The target is a HEAT repeat domain-containing protein from a Dehalococcoidia bacterium.

Target sequence: MKDIAELTKQLGEKDSGMRRSAAELLGSTADETVIDALIPVLKDENRFVRQEAVLALKKIGGSRAAEHLTQALNTEKNEFVRDFIKMALERLQSKESASS

Starting minibinder sequence: MSRLQRRKARLVADEELARRLYDRFEEELGDLFDGMDFSDFVWLLSRAAEDDDVLRIYKKSPPYGALFDLVDEFAEENLN

Here is the predicted structure of the unmutated complex.
């Protein structure tokens, strides 16, 4: 099982599948310390890697995740990634209100 | 997990089935998508199988809606 340091290094791999996998696994840690590693991934050249970073931030949650997703929405031009960001923000606000 | 999500997970877990599905996707829909390779395709399916919100976003977009219709059709033909 890879730890956070190994997964963060994997975010720099040339293969987008490796970068997607790292983003997914970092999100599954549910650890706010990984948010800083995921922020640059929101600007990855591959739209599926960007989508995975959005989903990871949604899974981690917290106000810092929401702030960075809001900023990413202002600059993201791909319609599908924008839809993922909007959904993530809605879920983060809904989860905060509903408390589950 | 829904029955649909479980079937999609089974498709991506079996590489031979996943490759056959990918070949059919490339033949029928490949022109509608911008450079989705096999790795991206498998990732997309497994994320949609895990998260209904992901599936919902993709299904409302026509090219991805057709993709998931194809996946459902393939699963019906190849999974019991």
């Amino acid at each position: 099982m890879k730890d956070i340091a190994e997964l963060t290094k994997q975010l720099g791999e040339k293969d987008s599948g490796m970068r997607r996998s790292a983003a997914e696994l970092l999100g599954s840690t549910a650890d706010e310390t990984v948010i800083d590693a995921l922020i640059p991934v929101l600007k990855d050249e591959n739209r599926f890697v960007r989508q995975e970073a959005v989903l990871a931030l949604k899974k981690i949650g917290g106000s810092r995740a929401a702030e960075h997703l809001t900023q990413a929405l202002n600059t993201e031009k791909n319609e599908f990634v924008r839809d993922f960001i909007k959904m993530a923000l809605e879920r983060l606000q809904s989860k905060e209100s509903a408390s589950s | 997990m829904s029955r649909l999500q479980r079937r999609k997970a089974r498709l991506v877990a079996d590489e031979e089935l996943a490759r056959r599905l990918y070949d059919r996707f490339e033949e029928e829909l490949g022109d509608l998508f911008d450079g989705m390779d096999f790795s991206d395709f498998v990732w997309l399916l497994s994320r949609a199988a895990e998260d209904d919100d992901v599936l919902r976003i993709y299904k409302k977009s026509p090219p991805y809606g057709a993709l998931f219709d194809l996946v459902d059709e393939f699963a019906e033909e190849n999974l019991n």

All structures here are computed models of binder and target together, so every binding outcome is a prediction rather than a measurement.

V54Y is predicted to be an affinity-enhancing mutation. In the starting design, Val54 on binder helix 4 rests against the target's Leu55 and Phe84. Tyrosine keeps that packing and adds hydrogen bonds to target Gln51 and Glu52. Nearby, binder Tyr58 gains a hydrogen bond to target Arg47, while binder Ile57 loses touch with target Met87. A ring tipped with a hydroxyl seems to suit this spot, where nonpolar and polar side chains meet. The mutant becomes the parent, the design on which further mutations are made.

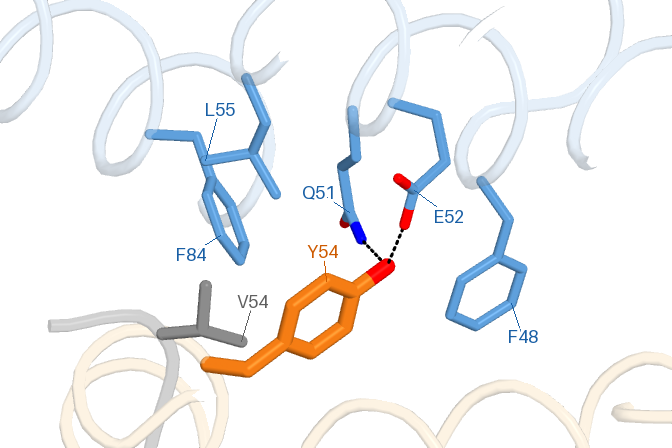
V54Y beside target Gln51, Glu52, Leu55 and Phe84, with the old side chain gray, the new one orange and target residues blue. These views use one predicted model apiece and draw its polar contacts as dashes; a bond that most other predictions lack is treated as absent in the text.

L32D/D40E is expected to bind more tightly than the parent. On binder helix 3, Asp40 forms a salt bridge with target Arg20. The longer Glu40 hydrogen-bonds to target Asn46 instead, while still lying against Phe48. Binder Ile57 also regains its contact with target Met87. Loop position 32 has no lasting target contact before or after, but neither mutation is tested alone, so the credit cannot be divided. Both are carried forward.

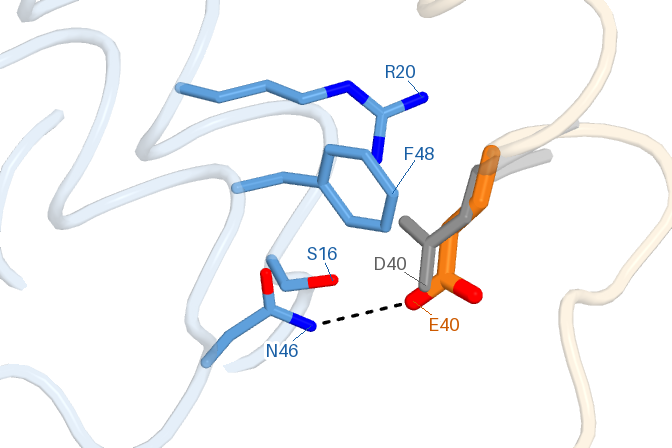
D40E with target Arg20, Asn46 and Phe48.

Set against the parent, S39A/Y58F/Y64K shows inferior predicted binding. Each mutation removes a binder hydroxyl, and hydrogen bonds disappear from Ser39 to target Arg20, from Tyr58 to target Arg47 and Gln51, and from Tyr64 to target Arg47. The new Phe58 and Lys64 still touch target Phe80, and Lys64 pairs with target Asp83, but this apparently cannot replace the polar network. Binder Trp43 and Tyr54 lose hydrogen bonds too. The parent stays.

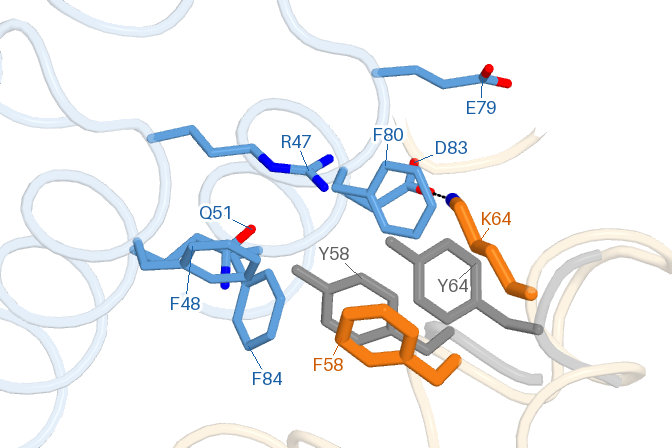
Y58F and Y64K among target Arg47, Gln51, Phe80, Asp83 and Phe84.

The model suggests that R47Y/Y64N leaves affinity far lower than before. In the parent, the binder's Arg47 on helix 3 forms a salt bridge with target Glu52, and Tyr64 on helix 5 contacts the target's Phe80 and Arg47. The mutant cannot be placed reliably on the target, so its contacts are unknown. Losing the positive charge, the ring at position 64 or both could be responsible. Neither mutation is kept.

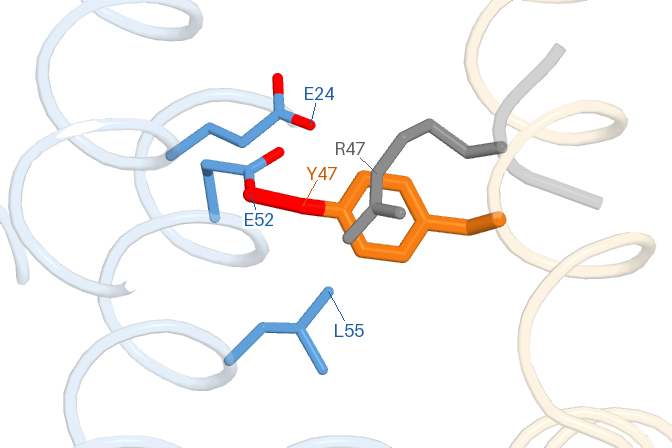
R47Y near target Glu24, Glu52 and Leu55.

Following S39N/Y58I, the complex is predicted to be much less stable. Binder Ser39 on helix 3 hydrogen-bonds to target Arg20, while Tyr58 on helix 4 links the target's polar Arg47 and Gln51 with its aromatic Phe80 and Phe84. Isoleucine has neither the reach nor the hydroxyl for that role, and asparagine may fit poorly in place of serine. These are inferences, since no dependable arrangement emerges for the mutant. The parent is retained.

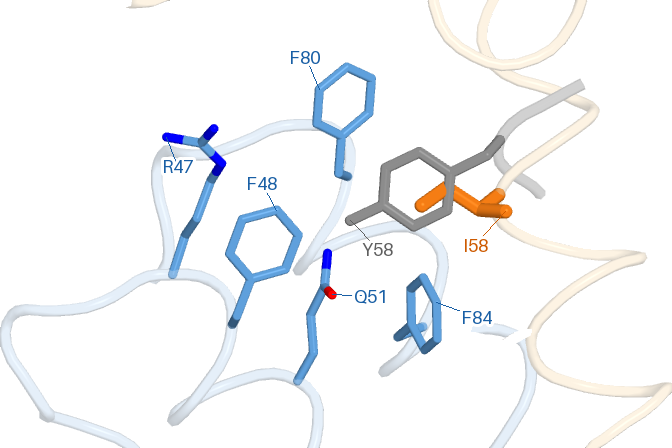
Y58I with target Arg47, Gln51, Phe80 and Phe84.

E40P/I57V/K60A yields a binder expected to grip the target far less firmly. In the parent, Glu40 bonds to target Asn46, Ile57 lies across target Asp83, Phe84 and Met87, and Lys60 pairs with that same aspartate. Proline may distort helix 3, while valine and alanine trim packing surface and charge from helix 4. The mutant's position on the target is uncertain, and no single mutation can be blamed. All are dropped.

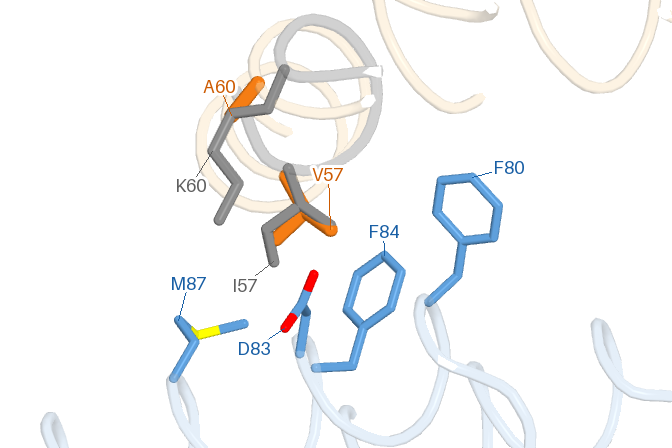
I57V and K60A facing target Phe80, Asp83, Phe84 and Met87.

K8A/L29F is computed to enhance affinity. Binder positions 8 and 29 lie on helices 1 and 2, and neither makes persistent contact with the target in parent or mutant. The contacts therefore do not explain the gain. Alanine favors helices and phenylalanine might improve internal packing, but an effect on the fold is only a possibility. This mutant becomes the parent.

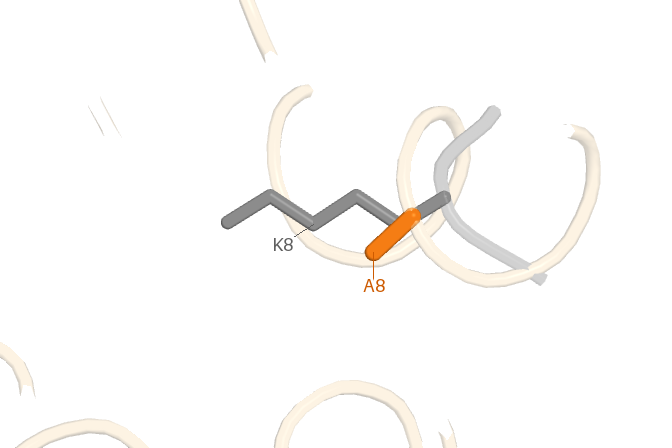
K8A, with no target residue close enough to draw.

D72E is expected to bind about on par with the parent. The mutation lengthens an acidic side chain on binder helix 5 without changing its charge. Neither version engages the target steadily, which is consistent with the neutral result. Asp72 stays.

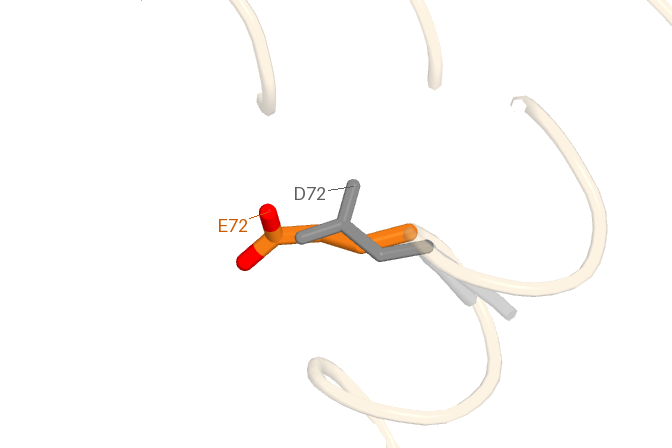
D72E, with no target residue near enough to appear.

Compared with the parent, E40F/Y64Q has greatly inferior predicted binding. Phenylalanine cannot reproduce the side-chain hydrogen bond from binder Glu40 to target Asn46, and glutamine lacks the ring that binder Tyr64 sets against target Phe80. An aromatic residue beside target Phe48 might look attractive, but this combination gives no trustworthy model of the complex. Either mutation could be at fault, and both are discarded.

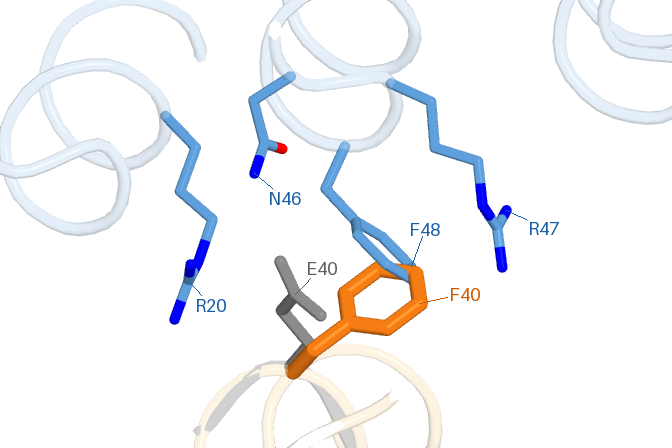
E40F laid onto the parent's pose, near target Arg20, Asn46, Arg47 and Phe48.

According to the model, A9E/D53E leaves affinity about where it was. Asp53 on binder helix 4 touches target Met87 and forms a salt bridge with Arg91. Glu53 preserves these contacts, lies against Arg91 and also pairs with target Lys58. Position 9 on helix 1 remains out of steady contact. The added salt bridge may be worth little, or A9E may offset it. The parent is unchanged.

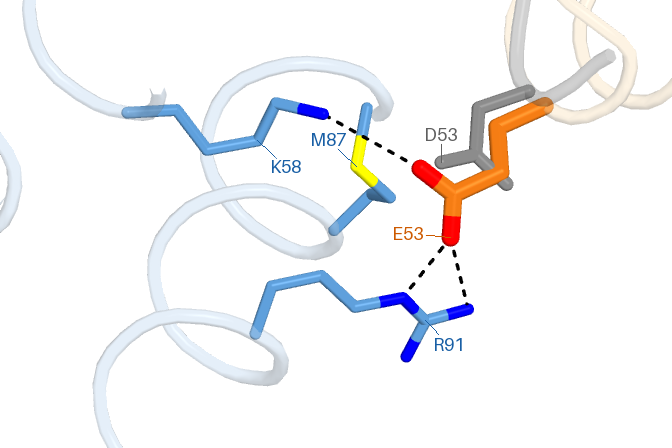
D53E with target Lys58, Met87 and Arg91.

With E40L/L44Y/D53S, the modelled complex is far less stable. The binder gives up the carboxylates that engage target Asn46 and Arg91. In addition, Leu44 on helix 3, which nestles against target Phe48, becomes a larger tyrosine that may crowd the site. The mutant has no well-defined binding mode from which to separate these effects, and it is set aside.

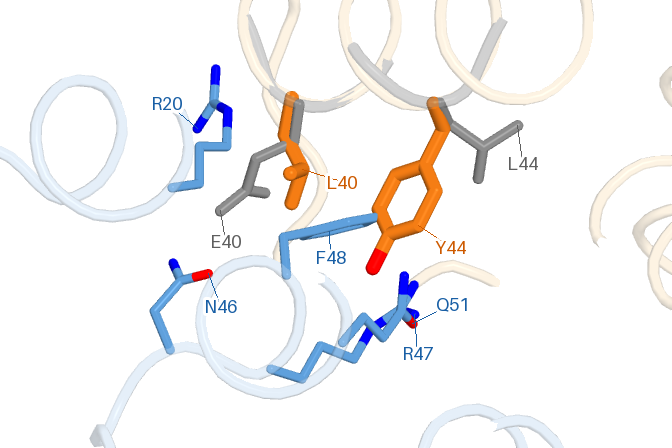
E40L and L44Y laid onto the parent's pose, beside target Asn46, Arg47, Phe48 and Gln51.

Y54F/Y58F gives a binder predicted to hold the target much less firmly. The rings remain, and only the hydroxyls are removed. In the parent, both binder tyrosines hydrogen-bond to target Gln51, and Tyr58 also bonds to target Arg47. Without those groups, the model finds no convincing placement for the binder. Aromatic packing alone thus appears insufficient at this pair of positions, and both tyrosines stay.

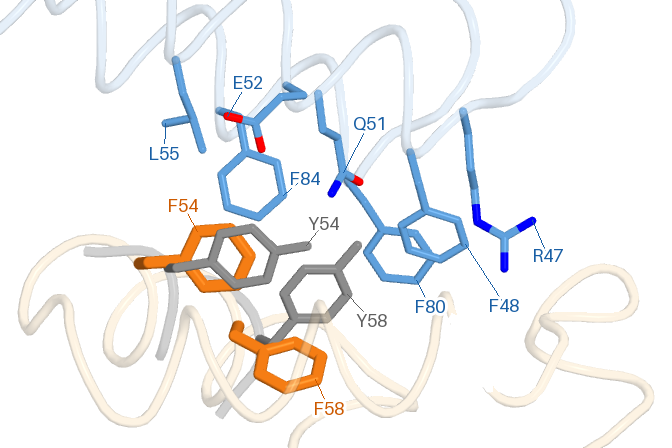
Y54F and Y58F among target Arg47, Gln51, Leu55, Phe80 and Phe84.

D53V is predicted to be a strongly affinity-reducing mutation. Valine could in principle pack against target Met87, as binder Asp53 does, but it cannot form the salt bridge to target Arg91. Although the mutant's contacts cannot be established, the loss here belongs to a single mutation. The likeliest reading is that this basic edge of the target prefers an acid to a branched nonpolar side chain. Valine is rejected.

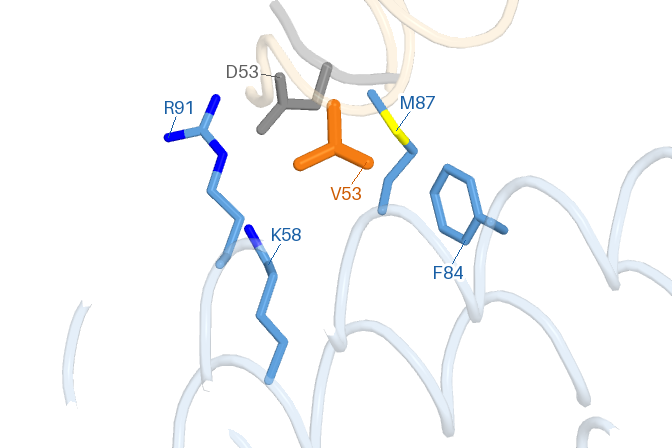
D53V near target Lys58, Phe84, Met87 and Arg91.

D34M/Y54F is expected to bind far more loosely than the parent. Asp34, in a binder loop, forms a salt bridge with target Arg47, which Met34 only grazes. Binder Phe54 still covers target Leu55 and Phe84 but cannot hydrogen-bond to Gln51. Elsewhere, binder Glu40 loses its bond to target Asn46, and binder Asp51 gains a salt bridge to target Lys58. The result again suggests that the polar contacts matter, without showing which mutation costs more. Neither is kept.

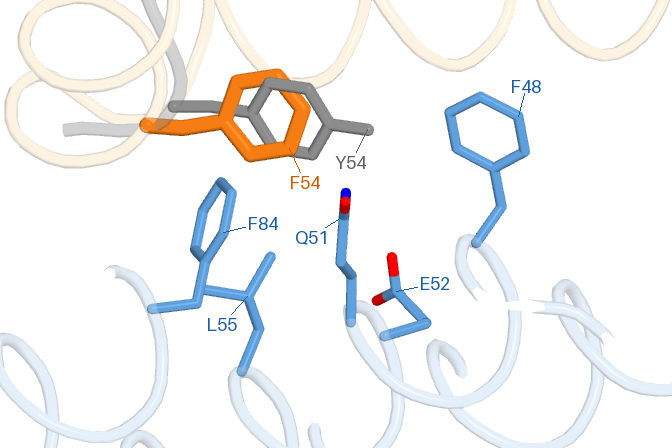
Y54F beside target Gln51, Glu52, Leu55 and Phe84.

Judged against the parent, F25Y/D53E/P63V has superior predicted binding. Binder Glu53 again adds a salt bridge to target Lys58 while keeping Arg91 and Met87. Positions 25 and 63, on binder helices 2 and 5, make no sustained target contact in either design. Because D53E gave no net gain alongside A9E, the new bridge cannot simply take the credit, and the other mutations may act through the fold. All three enter the new parent.

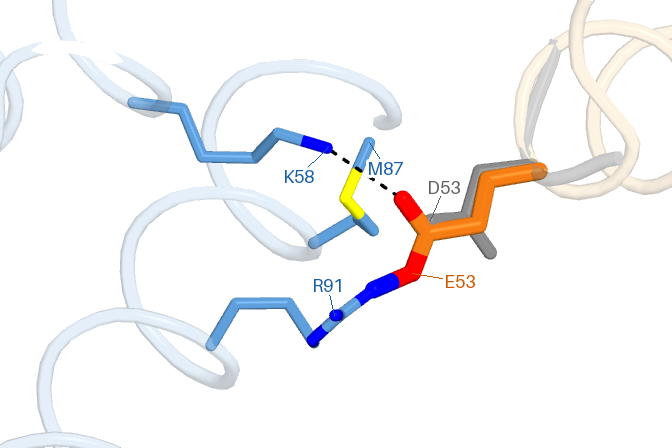
D53E facing target Lys58, Met87 and Arg91.

The model indicates that M36Q/I57V leaves affinity essentially unchanged. In the binder loop, Gln36 leans on target Phe48 as methionine does. On helix 4, the shorter Val57 keeps target Phe84 but no longer reaches Asp83 or Met87. Those outer contacts appear dispensable here, which hints that E40P or K60A drove the earlier loss involving I57V, although the parent was then different. Met36 and Ile57 are retained.

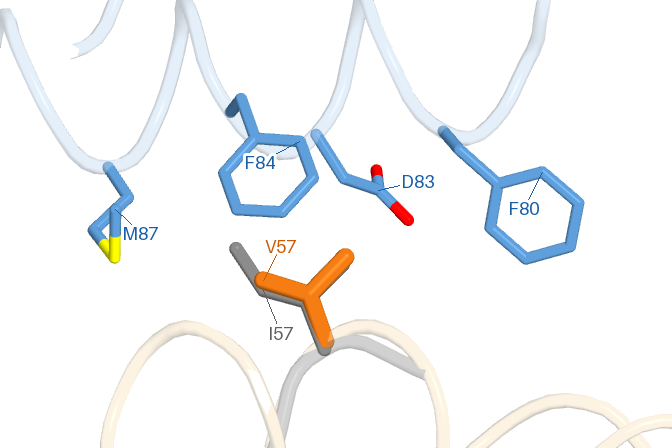
I57V with target Phe80, Asp83, Phe84 and Met87.

After W43E/R47K, the complex is computed to be much less stable. Trp43 on binder helix 3 spreads over target Arg20, Glu24 and Glu52 and hydrogen-bonds to Glu52. Glu43 still touches Arg20 but brings a negative charge close to both target glutamates. Binder Lys47 preserves the salt bridge to Glu52 and adds another to Glu24. Lost packing and charge repulsion at position 43 are therefore the more plausible causes, though W43E is not tested alone. The parent stands.

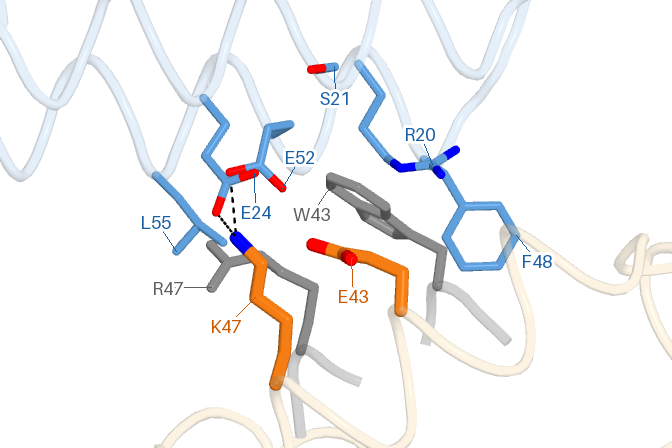
W43E and R47K among target Arg20, Glu24, Phe48 and Glu52.

The best design overall carries K8A/F25Y/L29F/L32D/D40E/D53E/V54Y/P63V. It forms a confidently modelled interface and is predicted to bind far better than the starting design.

Final sequence: MSRLQRRAARLVADEELARRLYDRYEEEFGDDFDGMDFSEFVWLLSRAAEDDEYLRIYKKSPVYGALFDLVDEFAEENLN

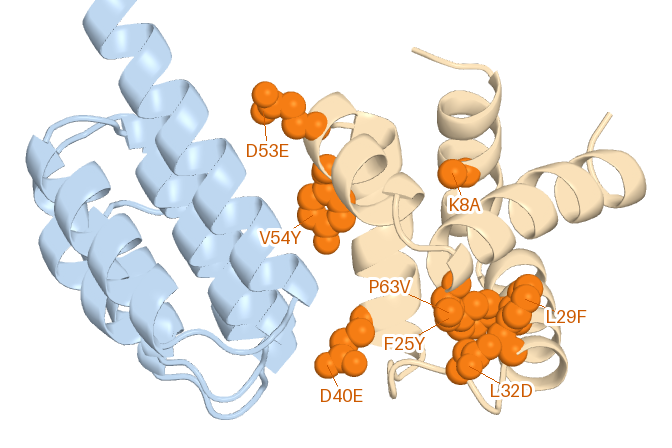
The whole final complex, with the target pale blue, the binder pale orange and side chains that differ from the start shown as orange spheres.

For this target, the predictions favor a binder that covers the nonpolar surface of Leu55, Phe80 and Phe84 while hydrogen-bonding to the neighboring Gln51 and Arg47. Tyrosines at binder positions 54, 58 and 64 do both jobs, with the clearest evidence at 54. Beside them, position 57 appears to accept either isoleucine or valine against target Phe84.

On binder helix 3, the favored arrangement has Ser39 bonded to target Arg20, Glu40 bonded to target Asn46, Leu44 against target Phe48, and the broad Trp43 and positive Arg47 engaging target Glu52. Binder acids meet the target's basic edges, with Asp34 facing Arg47 and Glu53 facing Lys58 and Arg91. Aspartate also serves at position 53. Most of these preferences are inferred from combined mutations, so they are firmer as a pattern than residue by residue.

The predictions disfavor stripping the tyrosine hydroxyls, exchanging the interface acids for nonpolar residues, and placing an acid at binder position 43 beside target Glu24 and Glu52. With that interface preserved, mutations away from the target can also improve predicted binding.